The surface this antibody covers is a mostly helical patch of a TnsA endonuclease N-terminal domain-containing protein from Pseudoalteromonas. Two helical stretches and their adjoining loops present a mixture of charged, polar and hydrophobic side chains.

Target sequence: MCLVESSLEYDACFHFEYSPKIKSFEAQPLGFMYEFEGKSNRYTPDFLLTNTSNKQQLIEIKPKYKTESSDFIARFTQKRKTAREELGIDLVLVTDAQICIEPMLDNLKLLHQYAGYQALTELQLTILNLLARYKKLRVGELTQLIKVTVGDIFSSICRLLTLGKISSDLSSKLSLDSLVWCDE

Starting antibody Fv: VH: EVQLVQSGAEVKKPGESLKISCKGSGYTFTDHPLGWVRQMPGKGLEWMGYIFIEMGLTRYSEKFKVQVTISADKSISTAYLQWSSLKASDTAMYYCARTTPEKYTLIDFDVWGQGTLVTVSS VL: DIVMTQTPLSLSVTPGQPASISCRSSQSLKNPQGKNDLHWYLQKPGQSPQLLIYEASNRFSGVPDRFSGSGSGTDFTLKISRVEAEDVGVYYCMQGRELPPTFGQGTKVEIK

All structures and outcomes here are computed predictions, not measurements. Numbering is sequential along each chain. Antibody residues carry the label VH or VL, and unlabelled residues belong to the target. Each step starts from the best design so far and is compared with it.

Step 1 is VH p.Asp108Ser, and predicted binding worsens. In CDR-H3, VH Asp108 forms a salt bridge with target Arg133. Serine cannot be placed reliably, so its contacts are unknown, but losing the negative charge is a plausible cause. Aspartate stays.

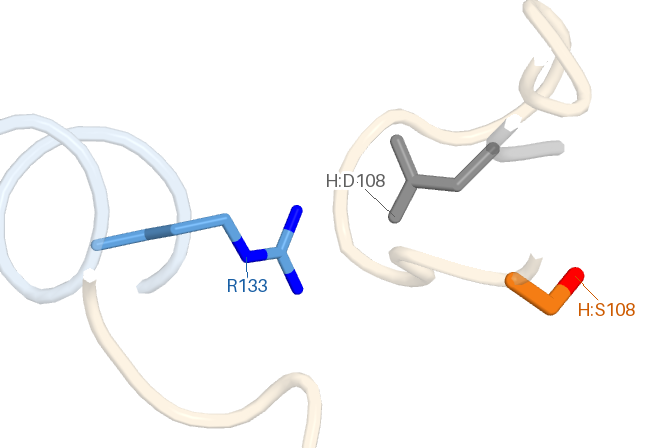
VH p.Asp108Ser beside target Arg133, with the old side chain gray, the new one orange and the target blue. In every panel, a dashed line is a polar contact in that particular model; only those that persist from model to model count as bonds in the text.

Step 2, VH p.Leu57Ser, looks like an upgrade in silico. This CDR-H2 leucine rests against target Glu141, whereas serine hydrogen-bonds to it. VH Arg59 also gains a salt bridge to Glu141, although VH Leu106 loses contact with Tyr134. A small hydroxyl side chain probably suits the carboxylate and leaves room for the arginine. The change is carried forward.

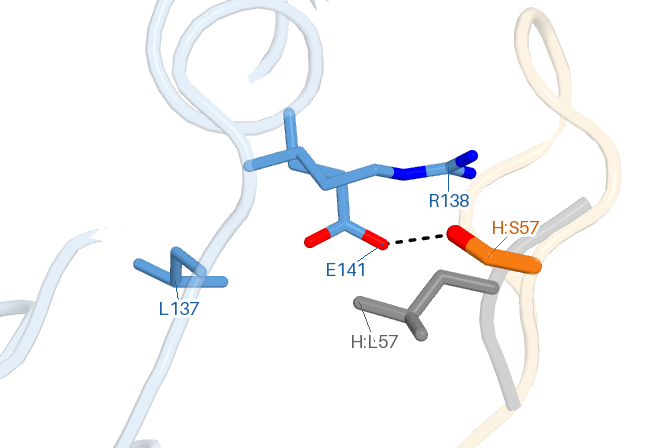
VH p.Leu57Ser with target Leu137, Arg138 and Glu141.

In step 3, the model suggests that VL p.Gln33Asn probably does not alter affinity. The shorter CDR-L1 amide still touches target Leu125 and hydrogen-bonds to Thr126, but loses its bond to Asn129. VL Arg97 picks up that partner, perhaps compensating. Glutamine stays.

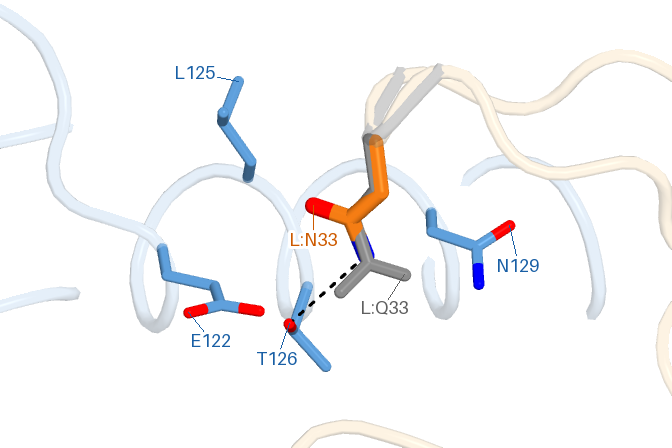
VL p.Gln33Asn with target Leu125, Thr126 and Asn129.

With step 4, VH p.Arg59Tyr + VL p.Asn31Ser, the antibody is predicted to hold the target less firmly. Tyrosine in CDR-H2 keeps the hydrogen bond to the Lys136 backbone and adds contact with Tyr134, but replaces the Glu141 salt bridge with a hydrogen bond. Serine in CDR-L1 meets Asn129 as asparagine does. The lost charge pairing is the likelier cause, though neither change is tested alone. Both are dropped.

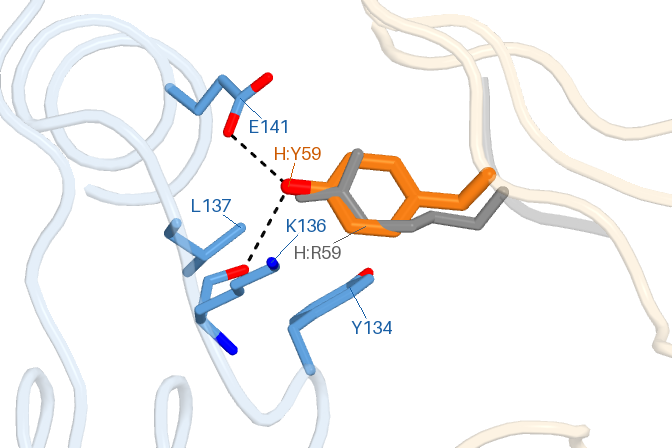
VH p.Arg59Tyr with target Tyr134, Lys136 and Glu141.

In step 5, the computed effect of VL p.Lys35Asn on binding is neutral. Neither side chain makes lasting contact with the target from this CDR-L1 position, which fits the result. Lysine stays.

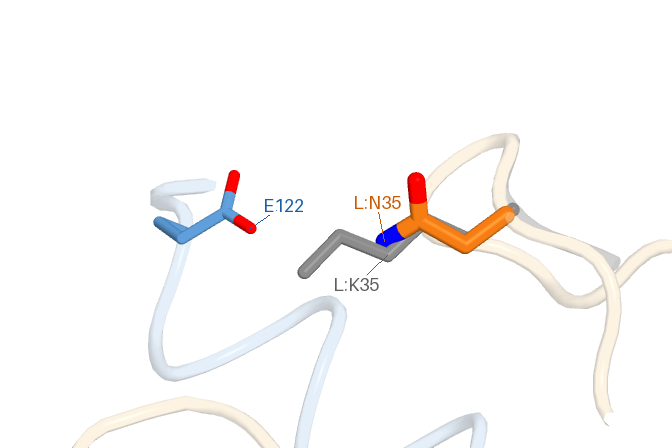
VL p.Lys35Asn with target Glu122.

For step 6, VL p.Glu98Lys, the predicted binding outlook is likely neutral. The CDR-L3 glutamate forms a salt bridge with target Lys135, while lysine only grazes Ala132 and Arg133. A salt bridge can apparently be present yet add little. The change is not kept.

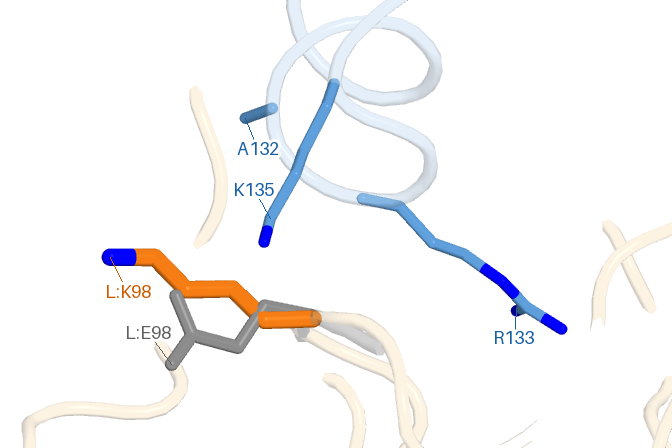
VL p.Glu98Lys with target Ala132, Arg133 and Lys135.

In step 7, modelled binding with VL p.Pro32Lys + VL p.Gly96Thr improves. In CDR-L1, proline lies against target Asn129; lysine reaches Leu128 and hydrogen-bonds to Asn129 through its backbone. In CDR-L3, glycine's backbone hydrogen bond to Arg133 gives way to threonine packing against that residue. VL Gln33 loses its packing on Thr126. Lysine offers a backbone NH that proline lacks, and threonine adds surface, so either could help. Both are carried forward.

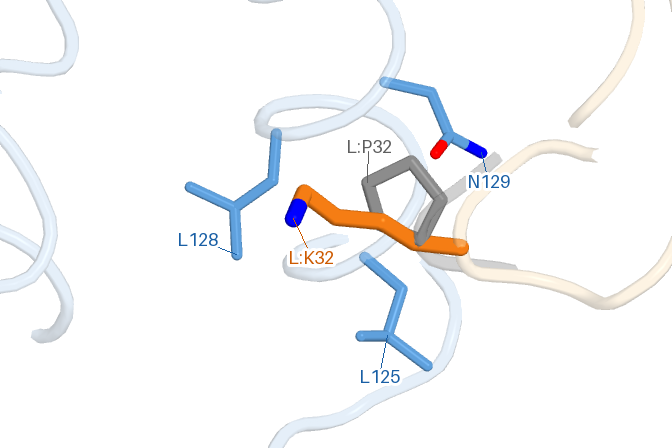
VL p.Pro32Lys with target Leu125, Leu128 and Asn129.

Checked in silico, step 8, VH p.Leu106Pro, looks like an upgrade. Both side chains sit against target Leu130 and Leu145, but with proline in CDR-H3, VH Pro33, VH Phe52 and VH Pro101 all gain contact with Gln144. The ring may restrain the loop in a shape that seats the surrounding residues better. Proline is kept.

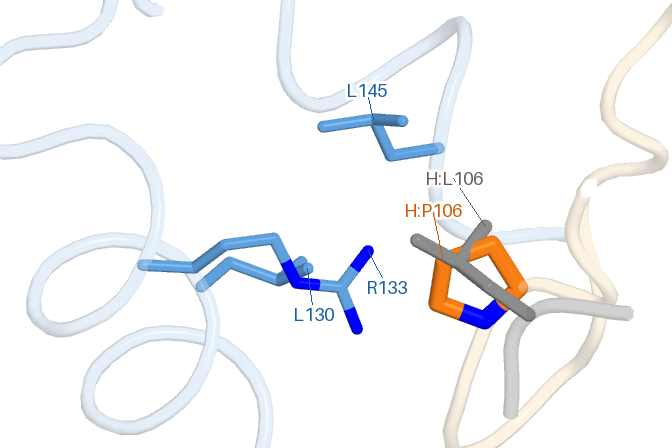
VH p.Leu106Pro with target Leu130, Arg133 and Leu145.

Per the model, step 9, VH p.Met55Glu + VH p.Glu102Ile, probably lowers affinity. The CDR-H2 methionine lies across target Arg138, Gly140 and Glu141. Glutamate hydrogen-bonds to Gln144 and the Glu141 backbone, but covers less of this patch and brings a negative charge near Glu141. Isoleucine in CDR-H3 preserves the backbone bond to Lys147. Elsewhere, VH Tyr104 gains contact with Val148, while VH Glu54 loses its packing on Gln144 and VH Pro101 on Lys147. Repulsion and lost packing may outweigh the gains, though either change could be responsible. Neither is kept.

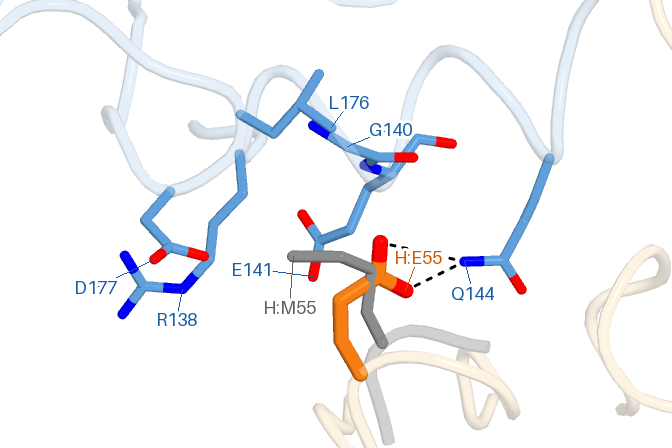
VH p.Met55Glu with target Arg138, Gly140, Glu141 and Gln144.

With step 10, VH p.Arg59Leu + VH p.Asp108Asn, the antibody is expected to hold the target far less firmly. Leucine touches Tyr134 but gives up arginine's bonds to Lys136 and Glu141. Asparagine, similar in shape to aspartate but uncharged, hardly reaches Arg133. VH Phe52 also loses contact with Tyr134, and VH Pro106 with Leu145. Removing both salt bridges plausibly explains the large drop, and the pair is discarded.

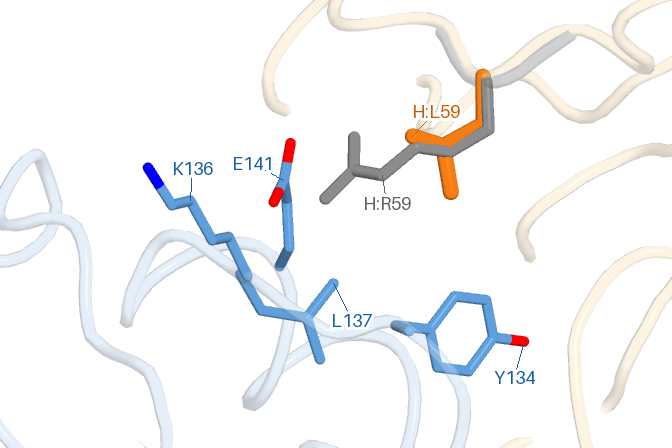
VH p.Arg59Leu with target Tyr134, Lys136 and Glu141.

In step 11, the predicted effect of VH p.Phe52Tyr + VH p.Thr105Asn on binding is strongly detrimental. The CDR-H2 ring still meets target Glu141, Gln144 and Leu145 but leaves Tyr134, whose backbone now bonds to VH Arg59. In CDR-H3, threonine brushes Thr126, while asparagine brushes Leu130, Leu145 and Ile146, and VH Pro101 loses contact with Lys147. Either new polar group may sit poorly among hydrophobic neighbours, but the contacts do not fully explain so large a loss. Both changes are dropped.

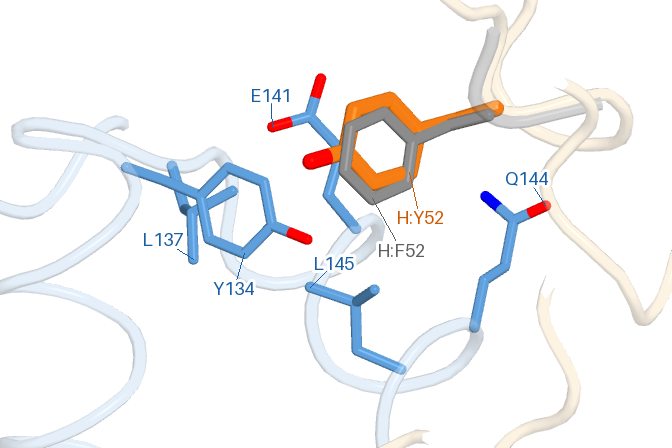
VH p.Phe52Tyr with target Tyr134, Glu141, Gln144 and Leu145.

For step 12, VL p.Lys32Pro + VL p.Thr96Arg, the modelled binding outlook is likely negative. Proline touches target Asn129 but gives up the backbone bond to it and the contact with Leu128. Arginine packs against Arg133 and bonds to it through its backbone, yet brings like charges together. VL Gln33 loses its bonds to Asn129 and the Glu122 backbone, although VL Arg97 gains one to Asn129. Repulsion, a loosened CDR-L1 or both could account for the result. Neither change is kept.

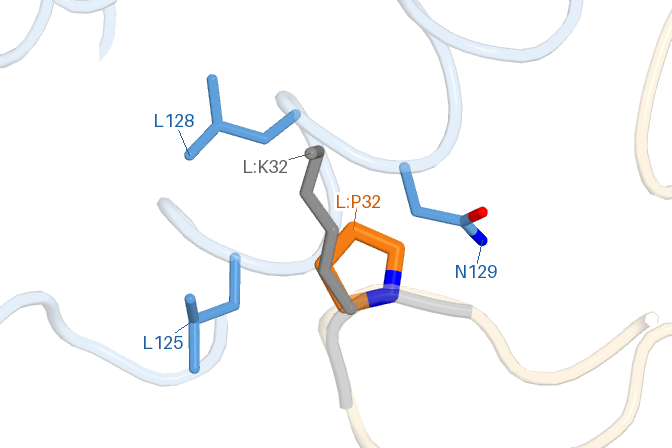
VL p.Lys32Pro with target Leu125, Leu128 and Asn129.

In step 13, predicted binding with VH p.Met55Val + VL p.Arg97Tyr holds. Valine no longer reaches target Arg138, but stays against Gly140 and Glu141, and its backbone bonds to Gln144. In CDR-L3, both arginine and tyrosine merely skim the target around Arg133. A smaller nonpolar residue thus seems tolerable at VH 55. The best design so far is unchanged.

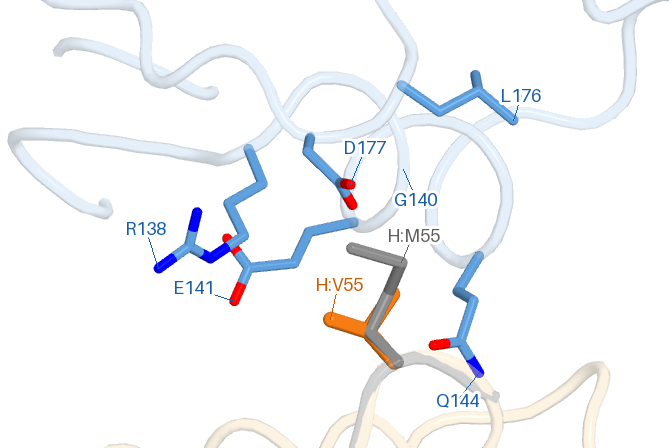
VH p.Met55Val with target Arg138, Gly140, Glu141 and Gln144.

Step 14, VH p.Thr99Val + VL p.Gln33Leu, looks like an upgrade in silico. In CDR-H3, threonine has no stable target contact and valine only grazes Leu145. In CDR-L1, leucine gives up glutamine's hydrogen bonds to Glu122, Thr126 and Asn129 and lies against Glu122, Leu125 and Thr126. Other residues engage too: VH Tyr104 hydrogen-bonds to Glu122, VL Lys32 packs against Asn129, and VH Glu102 pairs backbones with Leu145. Nonpolar packing may suit this helix when neighbours satisfy its polar groups, but valine could also contribute by shaping CDR-H3. Both changes are kept.

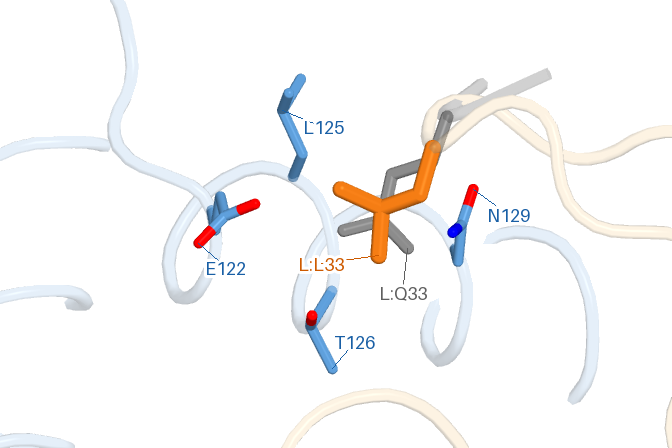
VL p.Gln33Leu with target Glu122, Leu125, Thr126 and Asn129.

The best design overall is VH p.Leu57Ser + VH p.Thr99Val + VH p.Leu106Pro + VL p.Pro32Lys + VL p.Gln33Leu + VL p.Gly96Thr. Its predicted binding is far better than that of the start, and its interface is modelled with confidence.

Final sequence: VH: EVQLVQSGAEVKKPGESLKISCKGSGYTFTDHPLGWVRQMPGKGLEWMGYIFIEMGSTRYSEKFKVQVTISADKSISTAYLQWSSLKASDTAMYYCARVTPEKYTPIDFDVWGQGTLVTVSS VL: DIVMTQTPLSLSVTPGQPASISCRSSQSLKNKLGKNDLHWYLQKPGQSPQLLIYEASNRFSGVPDRFSGSGSGTDFTLKISRVEAEDVGVYYCMQTRELPPTFGQGTKVEIK

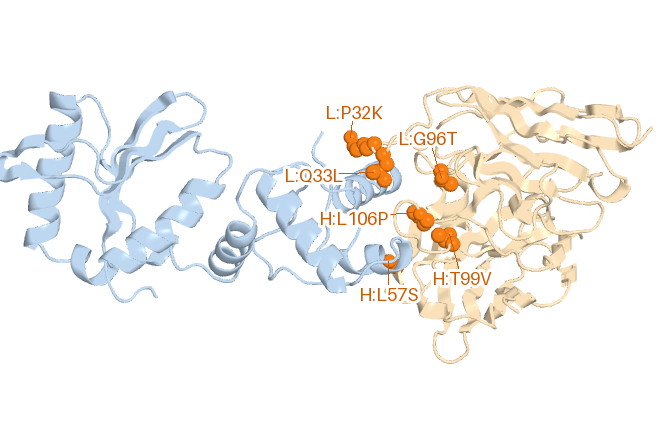
The whole final complex, with the target pale blue, the antibody pale orange and side chains that differ from the start as orange spheres.

Against this target, the predictions favor complementary charges around a nonpolar centre. VH Asp108 supplies the negative partner for target Arg133, and VH Arg59 the positive partner for Glu141, supported by the small, polar VH Ser57. The aromatic VH Phe52 covers Tyr134 and Leu145, the rigid VH Pro106 meets Leu130 and Leu145, and methionine or valine at VH 55 lies over Gly140 and Glu141. On the light chain, they favor VL Lys32 and VL Leu33 along the helix from Glu122 to Asn129, and an uncharged VL Thr96 against Arg133, although each is supported only as part of a pair. VL 35, VL 97 and VL 98 appear tolerant of the substitutions tried.

The predictions argue against removing the charge at VH 108. With the uncertainty that paired changes bring, they also disfavor removing it at VH 59, placing like charges beside target Arg133 or Glu141, and combining tyrosine at VH 52 with asparagine at VH 105.